Scientist: Which surface of the target does this antibody Fv cover? The target is the Ig-like V-type domain of human Nectin-4.

Target sequence: GELETSDVVTVVLGQDAKLPCFYRGDSGEQVGQVAWARVDAGEGAQELALLHSKYGLHVSPAYEGRVEQPPPPRNPLDGSVLLRNAVQADEGEYECRVSTFPAGSFQARLRLR

Starting design: VH: EVQLVQSGAEVKKPGESLKISCKGSGYTDTNYYIGWVRQMPGKGLEWMGIILMSNSYTRYSPSFQGQVTISADKSITTAYLQWSSLKASDTAMYYCARIDYVTNELRMYWGQGTLVTVSS VL: DIVMTQTPLSSPVTLGQPASISCRSSQSLVSFMGNNYLSWLQQRPGQPPRLLIYKASNRASGVPDRFSGSGAGTDFTLKISRVEAEDVGVYYCMQYLQSPGTFGGGTKVEIK

This is the structural model for those sequences.
Amino acid sequence: GELETSDVVTVVLGQDAKLPCFYRGDSGEQVGQVAWARVDAGEGAQELALLHSKYGLHVSPAYEGRVEQPPPPRNPLDGSVLLRNAVQADEGEYECRVSTFPAGSFQARLRLR
Amino acid sequence: EVQLVQSGAEVKKPGESLKISCKGSGYTDTNYYIGWVRQMPGKGLEWMGIILMSNSYTRYSPSFQGQVTISADKSITTAYLQWSSLKASDTAMYYCARIDYVTNELRMYWGQGTLVTVSS
Amino acid sequence: DIVMTQTPLSSPVTLGQPASISCRSSQSLVSFMGNNYLSWLQQRPGQPPRLLIYKASNRASGVPDRFSGSGAGTDFTLKISRVEAEDVGVYYCMQYLQSPGTFGGGTKVEIK
Repeated sequence: GELETSDVVTVVLGQDAKLPCFYRGDSGEQVGQVAWARVDAGEGAQELALLHSKYGLHVSPAYEGRVEQPPPPRNPLDGSVLLRNAVQADEGEYECRVSTFPAGSFQARLRLR
Repeated sequence: EVQLVQSGAEVKKPGESLKISCKGSGYTDTNYYIGWVRQMPGKGLEWMGIILMSNSYTRYSPSFQGQVTISADKSITTAYLQWSSLKASDTAMYYCARIDYVTNELRMYWGQGTLVTVSS
Repeated sequence: DIVMTQTPLSSPVTLGQPASISCRSSQSLVSFMGNNYLSWLQQRPGQPPRLLIYKASNRASGVPDRFSGSGAGTDFTLKISRVEAEDVGVYYCMQYLQSPGTFGGGTKVEIK
């Protein structure tokens, strides 16, 4: 399998940014979770959100009230998230990591500007 | 420099309403959280809830859900904590705190506190 | 909810000697990226709280290096290598993995 994303996402200040991450795999593969983090945050990655196939979206404290899934209907292979009310400090590099059964783990990076 | 200035001490009777404030200065961006912390006399600290200044998203600690209202006016960089009907058990020091998740670092800035006394 | 338990409740310490404060959480404070979301705060008498340590072991800006944090998961420690008179106050651990956070019950450090 592989992840479908954008190399660069451009957003107007104050508008919502879609961070795309769609899993493309073989029939029968299941996405267990999708983890989003900001990876240019200095001393390691800053947690954004975890989309769990069973337990839903868990947003890290740093982004409370700012991250949500796209509106229904939802595709279980779609790990995309919306970052609401983008500010200049949000500019940077983000990574989605998709955990699948039975295939494993896949990751992709994008730049938000 | 970031500064938080809280409204002055209050002496109230049970059943009265109250709205206290936390005004920030020294910054221009509103994409940060203000949280409210209660400290009962001789006791420890308790988070009451937080508000994201940019969109007024609020989240309360479970024991305070429905007990107080947290609100904000981002145009004047001010957050509020409000009771519709005070009880004697609301007697406490109330702090506001700005919570910044800068890069991969936690920064906090605290107001001076507002003493609320509720007695007959 | 995550419950934070601090020990001791009071720590009388001779000036210039070390102090050690323990904090335990009811569940792991490790994020899905492996970070420990535990902080330590100091409240001097009559003052608002002040952040000392974030992510278990990182000193906040302006905090002297005699303060150090350690631990992971559910078990954390704050150490003051040489207690000074200005260190008198109450120290709190705080989890911030789940928002809003939860404080421990506090540990009073005093000079004996």

Colleague: The light chain lies mainly against the target strands around Ala35 and Glu47, while the heavy chain covers the loop from Pro61 to Arg66 and reaches Glu43 and Val87. Every structure and outcome here is computed rather than measured. Numbering is sequential along each chain, and residues not marked heavy or light are the target's.

Scientist: What happens with heavy Asp29→Phe + heavy Asn31→Pro + light Met33→Leu?

Colleague: Heavy Asp29 has no steady contact, heavy Asn31 rests on target Arg66 and Val87, and light Met33 on Ala37 and Glu47. Predicted affinity increases, making this mutant the working design. The phenylalanine grazes Val87, the proline keeps the same partners, and the leucine adds Ala45 and Gln46. Proline may stiffen its loop, but no single substitution can take the credit.

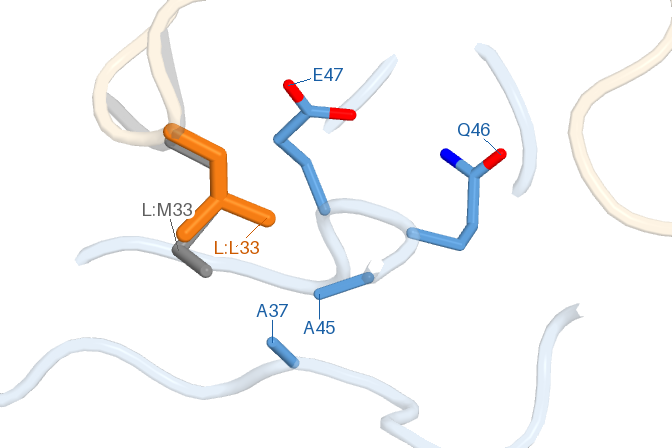
Light Met33→Leu, with the old side chain gray, the new one orange, and target Ala37, Ala45, Gln46 and Glu47 blue. Throughout, dashed lines are the polar contacts of just the one model drawn; the text goes by what most predictions agree on, which may be fewer bonds.

Scientist: And heavy Pro31→Asn + light Leu33→Phe?

Colleague: The proline and leucine start with the contacts just described. Predicted affinity decreases, so both stay. The asparagine trades target Val87 for a hydrogen bond to the Asn85 backbone, while the phenylalanine gains Ala35 and Trp36 but loses Gln46. A looser loop or an oversized ring could be responsible.

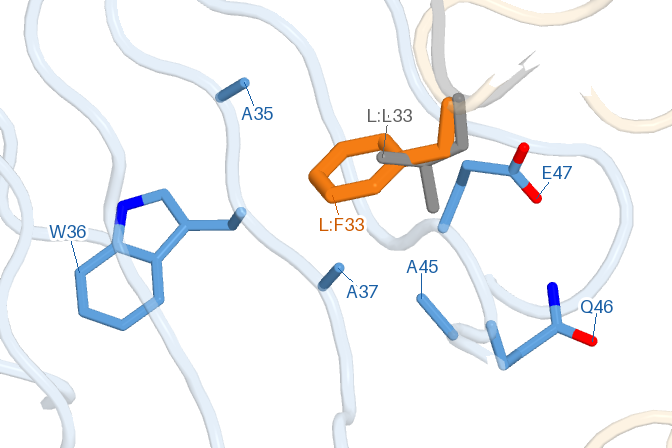
Light Leu33→Phe beside target Ala35, Trp36, Ala37, Ala45, Gln46 and Glu47.

Scientist: What about heavy Thr30→Asn + heavy Glu105→Lys?

Colleague: The threonine brushes target Ala89, and the glutamate has no lasting partner. The pair increases predicted affinity and joins the working design. The asparagine still brushes Ala89, and the lysine just reaches Glu43. Reversing a negative charge near that acidic residue plausibly helps, though the two substitutions are not separated.

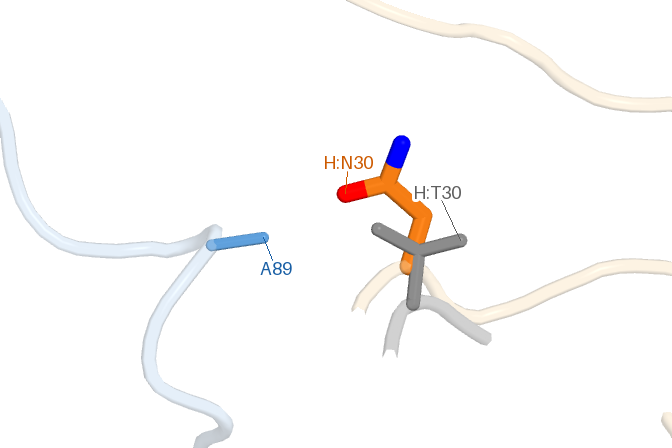
Heavy Thr30→Asn near target Ala89.

Scientist: How does heavy Val102→Leu fare?

Colleague: The valine makes no steady target contact. Predicted affinity is about the same, and valine stays. Leucine finds no partner either, so its extra carbon probably has nothing to bury against.

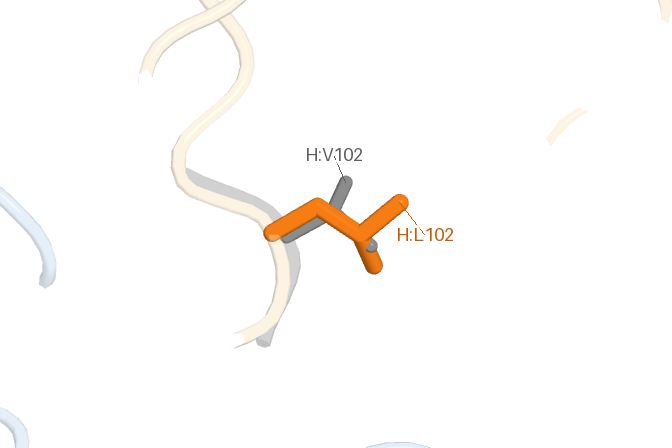
Heavy Val102→Leu, with no target residue close enough to draw.

Scientist: And heavy Arg59→Lys?

Colleague: The arginine lies against target Glu64 and forms a salt bridge with it. Predicted affinity holds level, so arginine remains. Lysine makes the same bridge, suggesting that the positive charge matters more than the group carrying it.

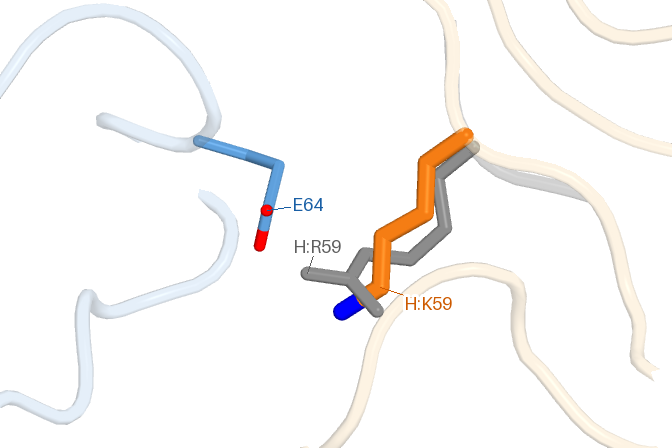
Heavy Arg59→Lys beside target Glu64.

Scientist: What does heavy Thr103→Asp do?

Colleague: The threonine sits against target Ala41. Predicted affinity increases slightly, and the working design takes the aspartate. It gives up Ala41 and only skims Glu43, another acid, so the contacts do not explain the gain.

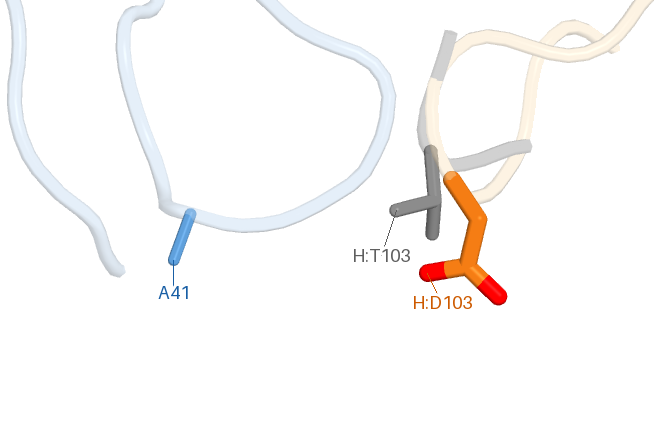
Heavy Thr103→Asp near target Ala41.

Scientist: What about heavy Phe29→Tyr + light Phe32→Tyr?

Colleague: Heavy Phe29 grazes target Val87, whereas light Phe32 nestles among Ala35, Trp36, Glu47, Ala49 and Leu50. Predicted affinity hardly moves, and neither substitution is kept. Heavy Tyr29 remains peripheral, while light Tyr32 hydrogen-bonds to the backbone of Trp36, Leu48 and Ala49. Those bonds may only repay the cost of taking its hydroxyl out of water.

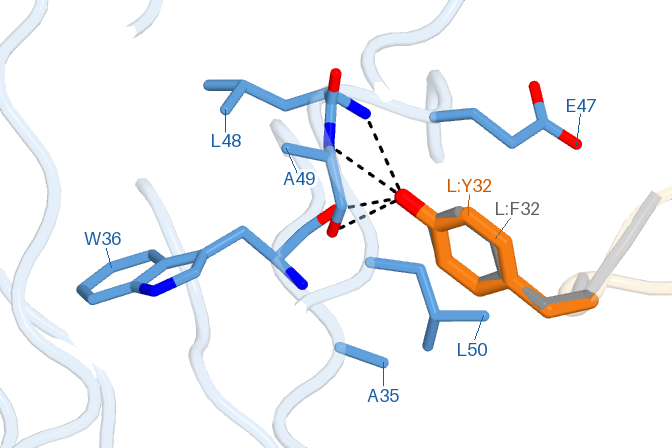
Light Phe32→Tyr among target Ala35, Trp36, Glu47, Leu48, Ala49 and Leu50.

Scientist: And heavy Asn30→Thr + light Leu33→Met?

Colleague: The asparagine brushes target Ala89, and the leucine covers Ala37, Ala45, Gln46 and Glu47. With predicted affinity essentially unchanged, the working design stands. Threonine brushes Ala89 too, while methionine keeps Ala37 and Glu47 and bonds to the latter through its own backbone. Both positions seem tolerant of these swaps, unless their effects cancel.

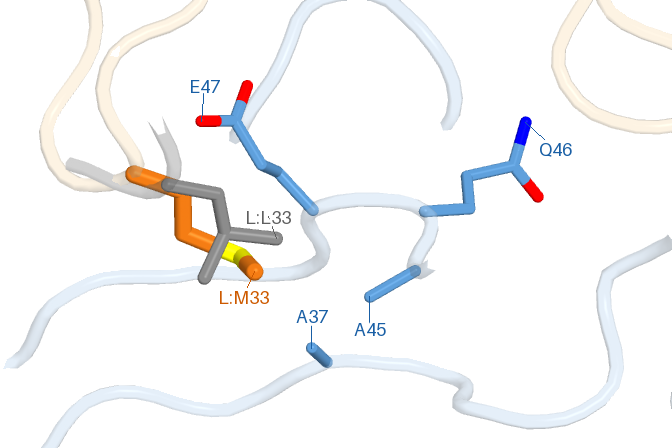
Light Leu33→Met beside target Ala37, Ala45, Gln46 and Glu47.

Scientist: How about heavy Asn104→His + light Leu33→Met + light Asn35→Lys?

Colleague: Heavy Asn104 hydrogen-bonds to the target backbone at Glu43, Gly44 and Ala45 and leans on Gln46. Light Leu33 covers the same patch as before, and light Asn35 bonds to Glu47. This mutant decreases predicted affinity and is set aside. The histidine bonds to Gln46 instead and touches Ala41, the methionine loses Gln46, and the lysine only skims Ala45 and Glu47. Losing the asparagines' hydrogen bonds is a likely cause, though their shares are unknown.

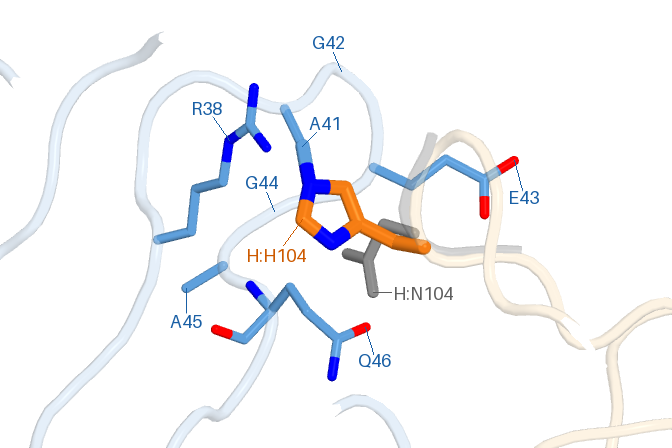
Heavy Asn104→His with target Ala41, Glu43, Gly44, Ala45 and Gln46.

Scientist: What does light Leu33→Met do alone?

Colleague: The leucine again starts on target Ala37, Ala45, Gln46 and Glu47. There is no clear change in predicted affinity, and leucine stays. Methionine drops Ala45 and Gln46, perhaps compensating with its backbone bond to Glu47. This hints that the other substitutions drive both the previous mutant's decrease and the first mutant's increase, although the backgrounds differ.

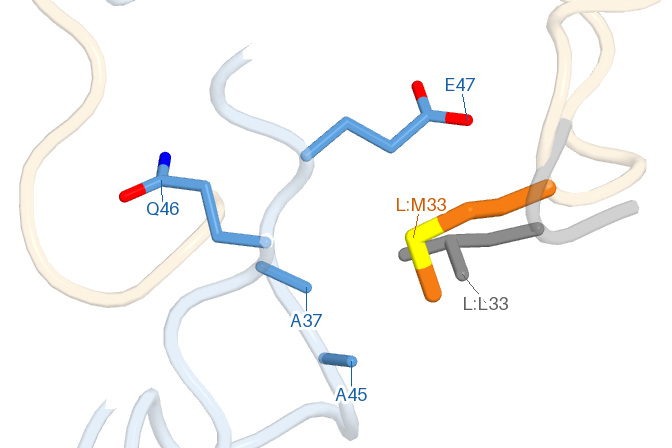
Light Leu33→Met with target Ala37, Ala45, Gln46 and Glu47.

Scientist: And heavy Phe29→Trp + heavy Tyr57→Trp?

Colleague: The phenylalanine grazes target Val87, while the tyrosine lies over Glu64 and Gly65, hydrogen-bonding to Glu64. Predicted affinity stays roughly where it is, and so does the working design. Heavy Trp29 settles against Gln88 and Ala89, and heavy Trp57 keeps the packing without the bond. That bond may be dispensable, or the added packing may offset its loss.

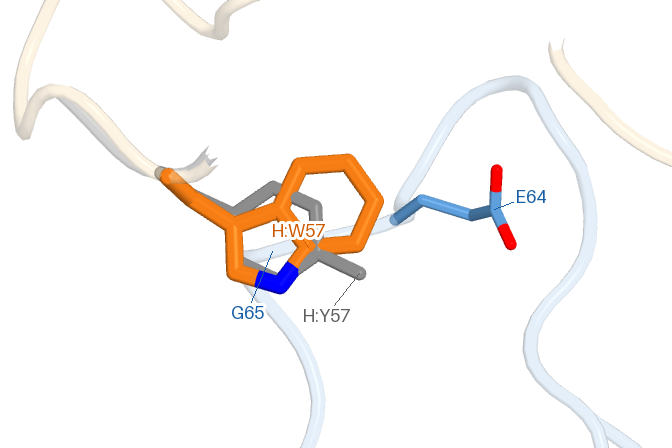
Heavy Tyr57→Trp beside target Glu64 and Gly65.

Scientist: What happens with light Ser99→Tyr?

Colleague: The serine only just reaches target Glu64. Predicted affinity decreases sharply, so serine is retained. The tyrosine presses on Pro61 and Glu64. Some contacts appear elsewhere, but heavy Leu52 and heavy Asn55 lose Gly65, and light Leu33 loses Ala37. The ring probably lacks room and shifts how both chains sit.

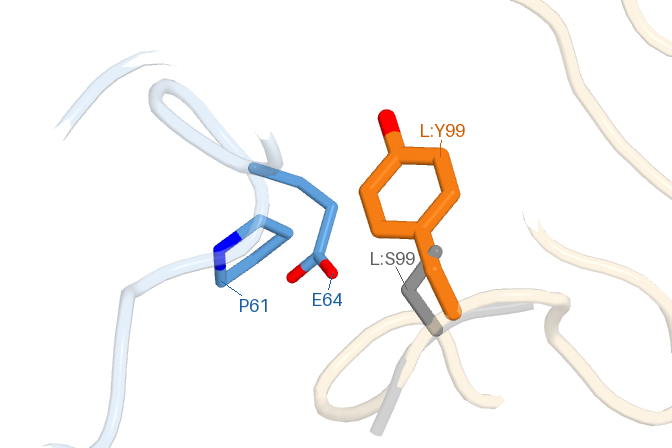
Light Ser99→Tyr beside target Pro61 and Glu64.

Scientist: How does heavy Tyr33→His + heavy Asp103→Tyr + light Phe32→Leu fare?

Colleague: Heavy Tyr33 bonds to the target backbone at Pro61 and Glu64, heavy Asp103 skims Glu43, and light Phe32 covers the strands around Ala35 and Ala49. The result is a decrease in predicted affinity, and none is carried forward. The histidine holds only Glu64, the new tyrosine grazes Ala41 and Glu43, and the leucine rests on Leu50 alone, with a backbone bond to Glu47. Shrinking the two aromatic residues may leave gaps, but no substitution is isolated.

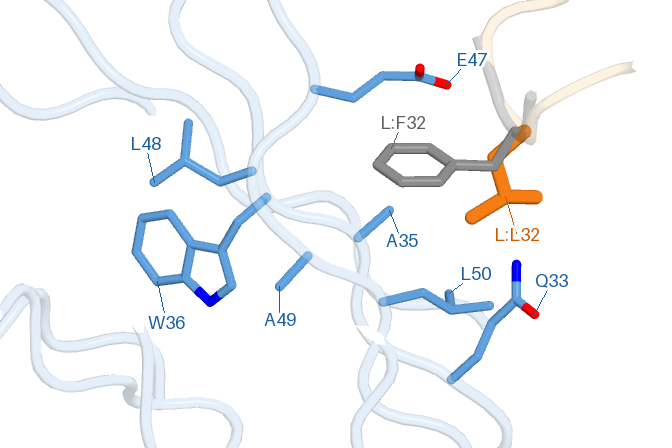
Light Phe32→Leu among target Ala35, Trp36, Glu47, Ala49 and Leu50.

Scientist: And heavy Arg107→Lys?

Colleague: The arginine has no stable partner on the target. Predicted affinity is much the same, so it stays. Lysine has none either, and keeping the charge at such a position presumably disturbs little.

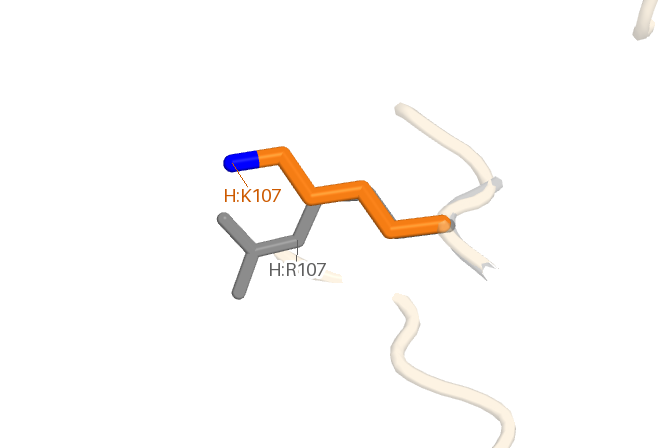
Heavy Arg107→Lys, with no target residue near enough to show.

Scientist: Which design comes out best overall?

Colleague: The one carrying heavy Asp29→Phe + heavy Thr30→Asn + heavy Asn31→Pro + heavy Thr103→Asp + heavy Glu105→Lys + light Met33→Leu. Its predicted affinity increases greatly over the start, and its interface is modelled with confidence.

Final design: VH: EVQLVQSGAEVKKPGESLKISCKGSGYTFNPYYIGWVRQMPGKGLEWMGIILMSNSYTRYSPSFQGQVTISADKSITTAYLQWSSLKASDTAMYYCARIDYVDNKLRMYWGQGTLVTVSS VL: DIVMTQTPLSSPVTLGQPASISCRSSQSLVSFLGNNYLSWLQQRPGQPPRLLIYKASNRASGVPDRFSGSGAGTDFTLKISRVEAEDVGVYYCMQYLQSPGTFGGGTKVEIK

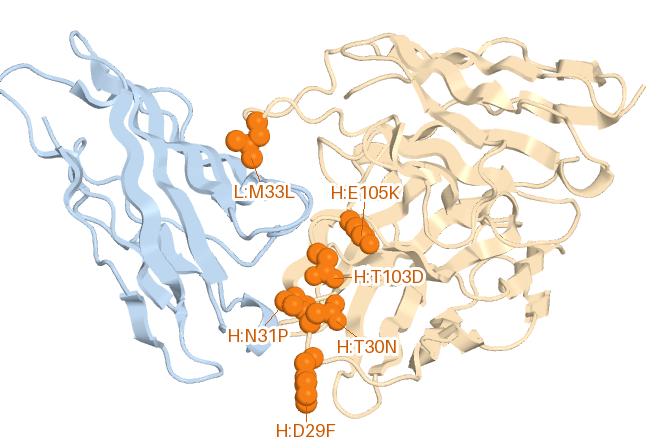
The whole final complex, with the target pale blue, the binder pale orange, and side chains that differ from the start as orange spheres.

Scientist: So what does this target want from a binder?

Colleague: On the strands, the predictions favor an aromatic ring at light 32 and leucine or methionine at light 33, with light Ser31, light Asn35 and light Tyr37 hydrogen-bonding to target Glu47. Around target Glu64, they favor a positive charge at heavy 59, an aromatic residue at heavy 57 and tyrosine at heavy 33. Heavy Asn55 and heavy Asn104 supply small amides that bond to the target's loop backbones, while heavy Pro31, heavy Leu52 and heavy Tyr101 provide packing. Lysine appears preferable to glutamate at heavy 105, near target Glu43.

The clearest thing to avoid is a bulky ring at light 99. The predictions also lean against replacing heavy Asn104 and light Asn35, or shrinking heavy Tyr33 and light Phe32, though these warnings, like several of the preferences, rest on combined substitutions.